Student: The target is a LURP-one-related family protein from Flavobacterium, and the binder is a nanobody.

Target sequence: MDVRIVSKTFSLSGKKNIFLDNQKLYYTITDSVGGQECVKLIDKQSNIVISIIIRDITLLQDSYTIRFLNRENKPVAFKRTEYWKHNYEGSYHDDTYTIKENAFKVYGILKNGQEIGYWLKSRNFLPTNEDNFKLSDEITDFELVLSLCLIIHEKESDKRNQG

Starting nanobody: QVQLVESGGGLVQAGGSLRLSCAASGFTISTHWMHWYRQAPGKEREWVAAILSFADITHYADSVKGRFTISRDNAKNTVYLQMNSLKPEDTAVYYCNVELYRVGGGDEHYWGQGTQVTVSS

Predicted structure:
């Protein structure tokens, strides 16, 4: 399945539209929770917030926390290690998920060491910026994997804005 | 256990074609990066091509783009390298390789024994 995260270069809202197999099914907004900036993943049909994604920069480590609002779970922390380039790893229930930068300077999403998602390099043709992902059809927790796609998207957006 | 067995190498005249096969066992190729490498006598092993099967994503070294095609048959757990328009500089031992990511341990590479390709001028 194909995931496309789309933003407009001149958008004042910071809203990002998320297409699954060319259907717009989700969107994001930037918000503040307890004085901390976050990205909210929202189901388009219901307008229910699925998850909140928070980047923690105060610990001299680059990490992301995913908090689901549609399920009774503890927040899931994805920590970057300096020895893994732009790699992030976290556990959810009995599974380990990894965001991994490979030798082709692209990201893979792994579940228990198996590739389940692949980031396709952004194409910046006016007036939009797009990040594309190919996801395995065998994914069992799509909302978690979509939240991981958003972490990759936020990381790549930071690179574009800072460079 | 992880095993990779290459086949299909041989002697061919320049401009000819060969198809290499890599039969994999002990893991499923569809969820791992599969590679071809080659090593000519007296040279460093060089990367040739890569495939990630579930995404149909392929990458090629510049020296083989347009001439070589990496492909797979997931039902046979096998990766192929179709080599067209062969040149004497393609003469090498060709190796199949898989990347297996170990949680907490990082990337591990497993290699086949190689298959010889010789291109005569």
């Amino acid at each position: 399945m194909d995931v496309r995260i789309v933003s407009k270069t001149f958008s004042l809202s910071g809203k990002k539209n998320i297409f699954l197999d060319n259907q717009k099914l989700y969107y994001t907004i930037t918000d503040s929770v307890g004085g901390q900036e976050c990205v909210k993943l929202i189901d388009k049909q219901s307008n229910i917030v699925i998850s909140i994604i928070i980047r923690d920069i105060t610990l001299l480590q680059d990490s992301y926390t995913i908090r689901f609002l549609n399920r009774e779970n503890k927040p899931v922390a994805f920590k970057r290690t300096e020895y893994w380039k732009h790699n992030y790893e976290g556990s959810y229930h009995d599974d380990t998920y990894t965001i991994k930068e490979n030798a082709f300077k692209v990201y893979g999403i792994l579940k228990n060491g198996q590739e389940i998602g692949y980031w396709l390099k952004s194409r910046n043709f006016l007036p939009t910026n797009e990040d594309n992902f190919k996801l395995s059809d065998e994914i069992t927790d799509f909302e978690l994997v979509l939240s991981l796609c958003l972490i990759i998207h936020e990381k790549e957006s930071d690179k574009r804005n800072q460079g | 256990q992880v095993q990779l067995v290459e086949s299909g190498g041989g002697l061919v005249q320049a401009g000819g074609s060969l198809r290499l096969s890599c039969a994999a066992s002990g893991f499923t190729i569809s969820t791992h990066w599969m590679h071809w490498y080659r090593q000519a006598p007296g040279k460093e092993r060089e990367w040739v091509a890569a495939i990630l099967s579930f995404a149909d994503i392929t990458h090629y070294a510049d020296s083989v783009k347009g001439r070589f095609t990496i492909s797979r048959d997931n039902a046979k757990n096998t990766v192929y390298l179709q080599m067209n328009s062969l040149k004497p500089e393609d003469t090498a031992v060709y190796y199949c390789n898989v990347e297996l990511y170990r949680v907490g341990g990082g990337d591990e590479h497993y290699w086949g024994q190689g298959t010889q390709v010789t291109v005569s001028s």

How does the starting design sit?

Tutor: It lies across several target strands and nearby loops. All structures and binding effects here come from prediction, not laboratory tests. Numbering is sequential along each chain, with no antibody scheme.

Binder W33, H35, W47, A50 and H59 surround target F104. In CDR1, binder T31 forms a backbone-to-backbone hydrogen bond with target E115. In CDR2, binder L52 and I57 meet target Y118, while binder F54 rests against target E115, I116, G117, L135 and S136. In CDR3, binder Y101 hydrogen bonds to target E89, and binder E99 and D107 form salt bridges with target K100.

Student: What does changing S to R at binder position 30 do?

Tutor: Predicted affinity increases. The CDR1 serine has no steady partner, whereas arginine forms a salt bridge with target E138. Its length and positive charge probably suit this acidic loop. The change carries forward in the best design so far.

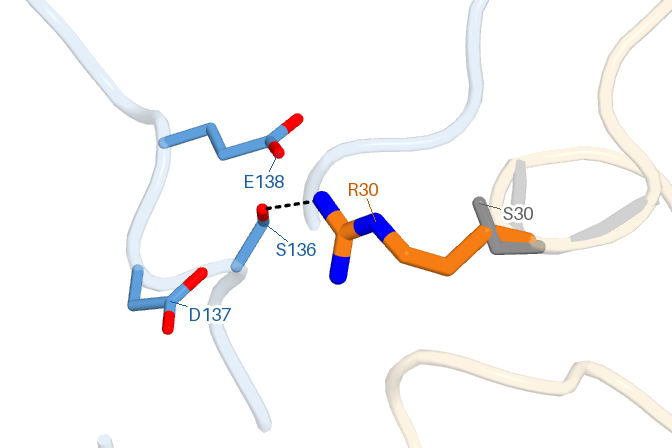
S to R at position 30, with the old side chain gray, the new one orange and target S136, D137 and E138 blue. Here and below, any dashes link polar atoms that lie close in one sampled model; the text follows the consensus of the predictions, so the two can differ.

Student: What about H to S at position 32 with A to W at position 50?

Tutor: That candidate scores far below the best design so far. Binder H32 only grazes the target, while A50 sits against target F104. The candidate has no reliable placement, so its contacts are unknown. Tryptophan may crowd the space that F104 occupies, but the two changes cannot be separated.

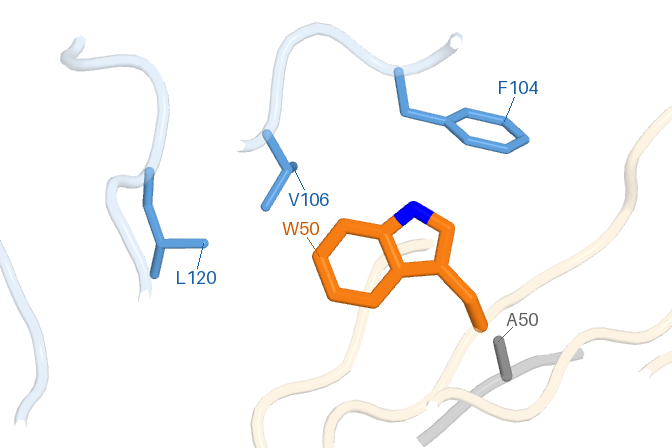
A to W at position 50, with target F104, V106 and L120.

Student: And T to Y at position 31?

Tutor: Predicted affinity is essentially unchanged. Tyrosine keeps the backbone bond to target E115 and the packing against Q114, but trades threonine's hydrogen bond to Q114 for one to E138. Binder H32 also settles against target Q114. The gains and losses may cancel, and threonine stays.

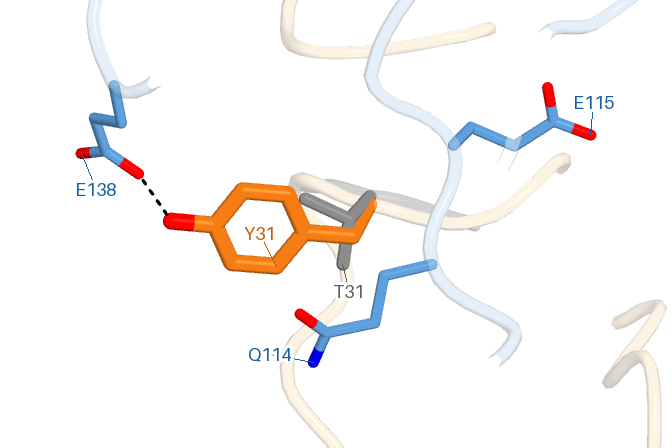
T to Y at position 31, with target Q114, E115 and E138.

Student: How does L to F at position 52 fare?

Tutor: Predicted affinity decreases sharply. This CDR2 leucine fits against target E115 and Y118, and with phenylalanine the nanobody cannot be placed with confidence. Both are hydrophobic, so the larger, rigid ring may simply be a poor fit.

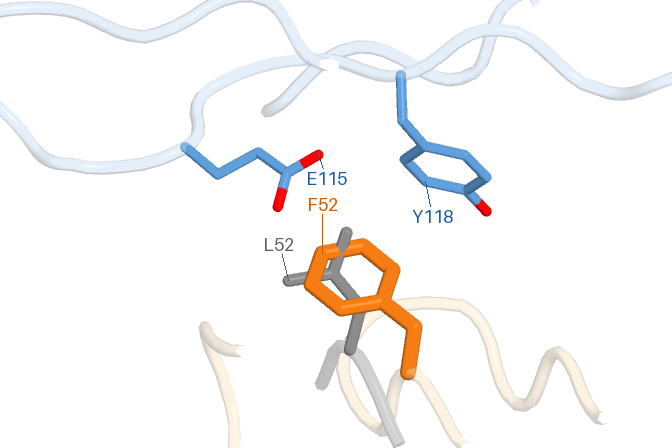
L to F at position 52, with target E115 and Y118.

Student: What happens with F to L at position 54?

Tutor: It is predicted to destabilize the complex greatly. The phenylalanine spans target E115 through G117 and also reaches L135 and S136. Leucine yields no dependable arrangement. Target G117 leaves its strand's backbone exposed, and a flat ring probably covers that surface better than a branched side chain.

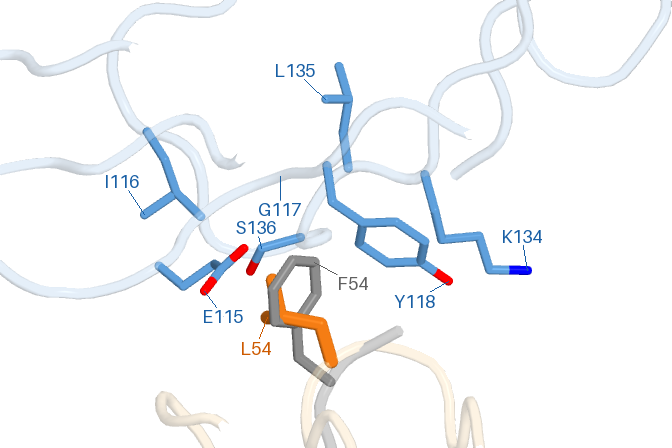
F to L at position 54, with target E115 through Y118 and K134 through S136.

Student: And G to D at position 104, in CDR3?

Tutor: Predicted affinity is lower. Binder G104 just brushes target E89, while aspartate finds no lasting partner, and binder I57 loses contact with target K134. An acid near E89 may be repelled, or the loop may need glycine's flexibility.

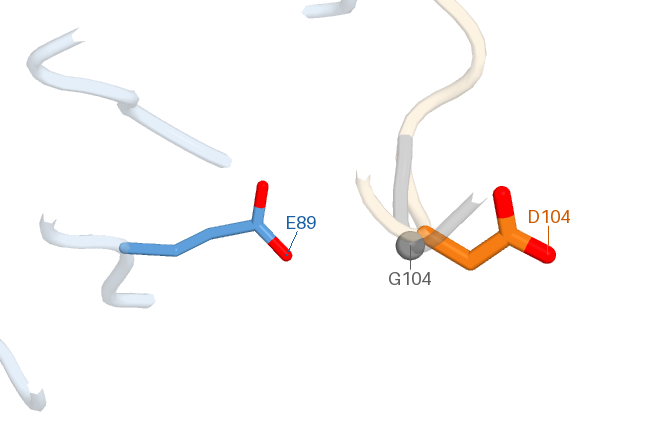
G to D at binder position 104, with target E89.

Student: What does I to W at position 57 give?

Tutor: A candidate far inferior by the score. The CDR2 isoleucine lies against target Y118, L120 and K134, but the tryptophan version has no trustworthy binding geometry. Its double ring is plausibly too bulky here.

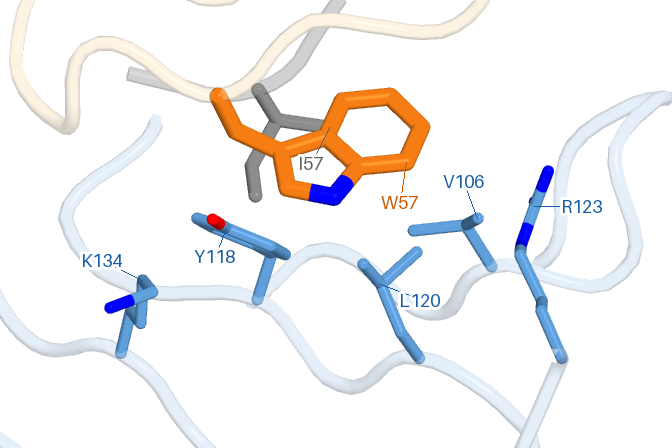
I to W at position 57, with target residues including Y118, L120 and K134.

Student: What about I to V at position 57 with V to G at position 103?

Tutor: This candidate scores above the best design so far. Binder V57 still meets target Y118 but no longer reaches L120 or K134. In CDR3, G103 gives up valine's packing against target T96 and N112 and only skims E89.

The contacts alone do not explain the gain. Smaller side chains might relieve strain, but neither change is tested alone. Both carry forward alongside R30.

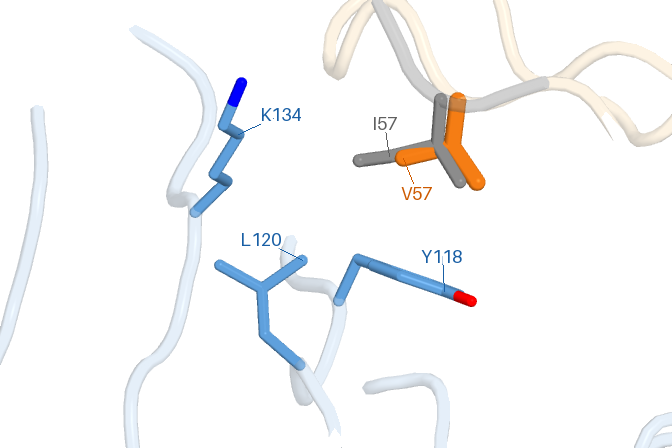
I to V at position 57, with target Y118, L120 and K134.

Student: How does T to D at position 31 compare?

Tutor: Predicted affinity is much lower. Threonine hydrogen bonds to target Q114 and pairs with the E115 backbone, whereas aspartate leaves the nanobody's placement uncertain. Repulsion from target E115 and E138 is a reasonable guess.

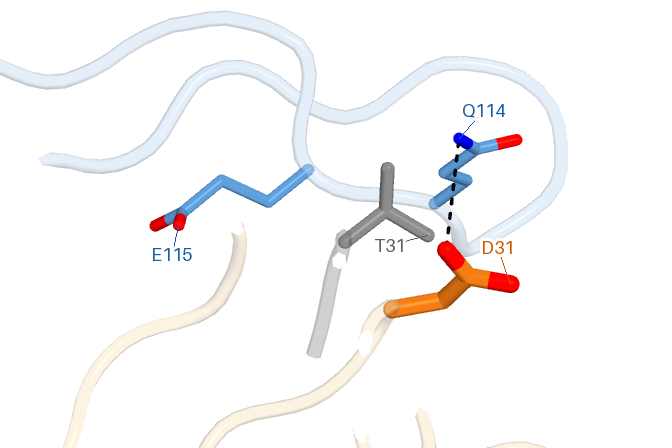
T to D at position 31, with target Q114 and E115.

Student: And T to K at position 31 with G to A at position 104?

Tutor: The pair scores far below the best design so far. Lysine keeps threonine's contacts and adds a salt bridge to target E138, while alanine loses glycine's faint touch on target E89. That hardly explains so large a drop, and either change could be responsible.

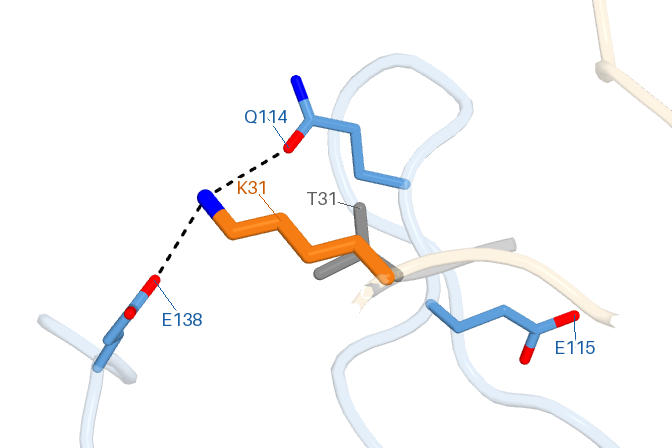
T to K at position 31, with target Q114, E115 and E138.

Student: What does T to R at position 31 do on its own?

Tutor: Predicted affinity decreases greatly. Arginine preserves the contacts with target Q114 and E115 and adds a salt bridge to E138. Elsewhere, binder W33 gains a hydrogen bond to target E115, and binder F54 loses contact with target L135.

Binder R30 already pairs with target E138 in the best design so far, so another positive charge may add little while disturbing nearby packing. A new salt bridge does not guarantee higher predicted affinity.

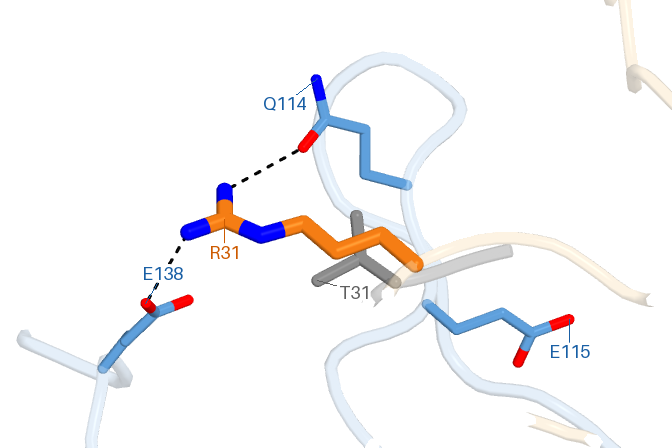
T to R at position 31, with target Q114, E115 and E138.

Student: How about F to T at position 54 with A to G at position 55?

Tutor: Together they are predicted to destabilize the complex severely. They remove the ring that spans the target strands and an alanine that lightly touches target Y118 and K134, and no convincing arrangement emerges. Losing the ring may be enough, given the leucine result, though glycine could also loosen CDR2.

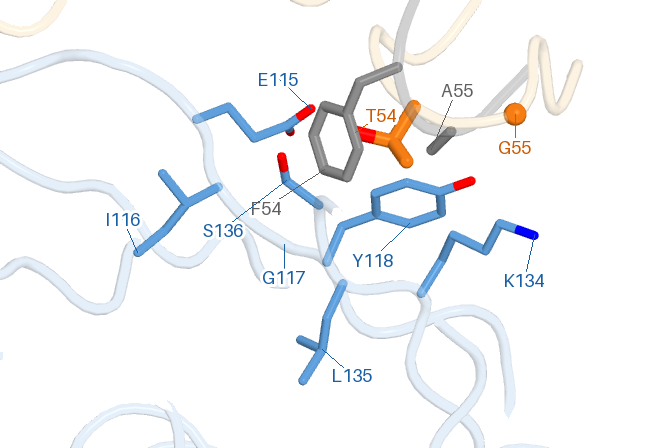
F to T at position 54 and A to G at position 55, with target E115 through Y118 and K134 through S136.

Student: What if T to R at position 31 comes with T to R at position 58?

Tutor: That candidate is far inferior by the score to the best design so far. Binder R31 again forms a salt bridge with target E138, but lacks threonine's hydrogen bond to Q114, which binder H32 now rests against. Neither residue at position 58 engages the target consistently. The drop resembles that with R31 alone, leaving the effect of R58 unclear.

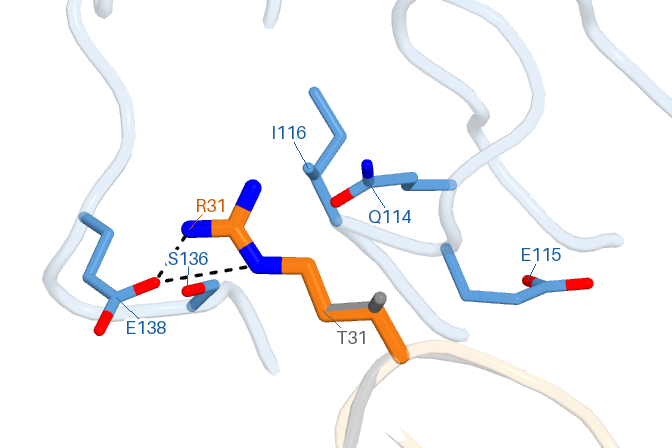
T to R at position 31, with target Q114, E115, I116, S136 and E138.

Student: What about L to E at position 52 with G to L at position 104?

Tutor: Predicted affinity decreases steeply. Binder L52 nestles against target E115 and Y118, and binder G104 grazes target E89, but with both replaced there is no credible placement. Glutamate may be repelled by target E115, and leucine may restrict CDR3. Their separate effects are unknown.

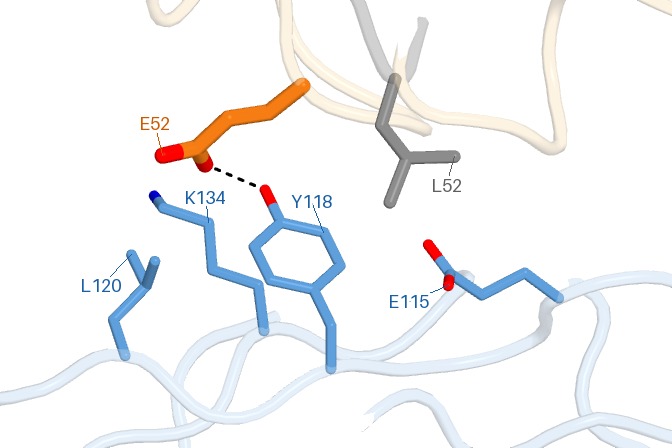
L to E at position 52, with target E115, Y118, L120 and K134.

Student: And T to N at position 31?

Tutor: Predicted affinity is higher. Asparagine retains the packing against target Q114 and the backbone pairing with E115. It gives up the hydrogen bond to Q114 but adds bonds to the E115 backbone and to E138, and binder H32 comes to rest against target Q114.

A compact, neutral amide seems able to satisfy these polar groups without adding charge. That fits the neutral tyrosine being tolerated while every candidate with a charge here scores poorly. The change carries forward.

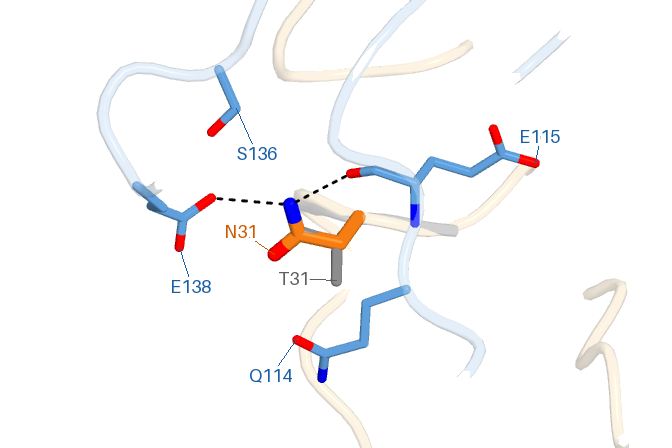
T to N at position 31, with target Q114, E115, S136 and E138.

Student: How does Y to L at position 101 fare?

Tutor: It scores far below the best design so far. The CDR3 tyrosine hydrogen bonds to target E89 and lies against T98, K100 and L110. Leucine keeps only the T98 and L110 contacts, though binder H59 gains a hydrogen bond to target Y118. This site probably needs both the ring's reach and its hydroxyl.

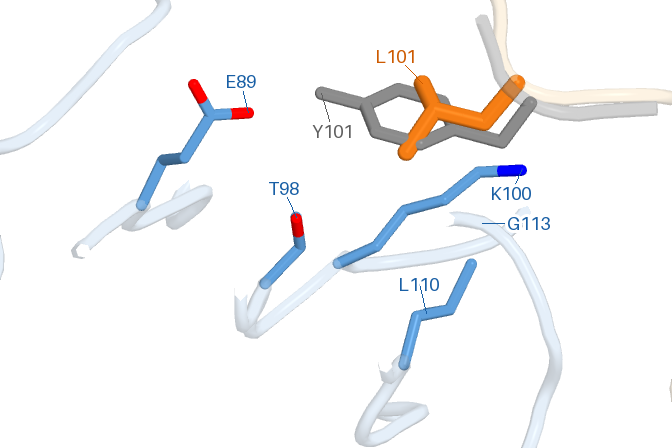
Y to L at position 101, with target E89, T98, K100, L110 and G113.

Student: Which design is best overall?

Tutor: The one combining S to R at position 30, T to N at position 31, I to V at position 57 and V to G at position 103. It scores far above the starting design, with moderate confidence in its predicted interface.

Final nanobody: QVQLVESGGGLVQAGGSLRLSCAASGFTIRNHWMHWYRQAPGKEREWVAAILSFADVTHYADSVKGRFTISRDNAKNTVYLQMNSLKPEDTAVYYCNVELYRGGGGDEHYWGQGTQVTVSS

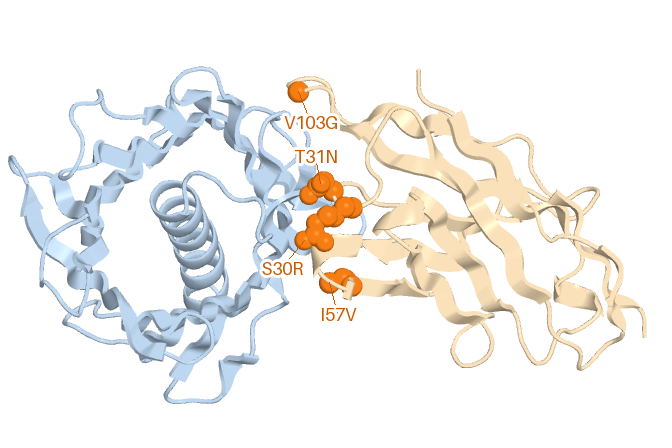
The whole final complex, with the target pale blue, the binder pale orange and the side chains that differ from the start as orange spheres.

Student: What does this target want from a binder?

Tutor: In CDR1, the predictions favor a positive charge at position 30, reaching target D137 and E138, beside a compact, neutral hydrogen bonder at 31. In CDR2, they favor leucine at 52, a flat aromatic ring at 54 and a modest hydrophobic side chain at 57, together covering target E115 through Y118. In CDR3, they favor tyrosine at 101 and glycine at 104, while glycine at 103 is supported only together with valine at 57. The binder's cradle around target F104 and the salt bridge from binder D107 to target K100 are present in both the starting and final designs.

The predictions argue against charge at binder position 31, larger rings at 52 or 57, and losing the ring at 54 or 101. Bulk at 50 and an acid at 52 also look unfavorable, though each appears only alongside another change.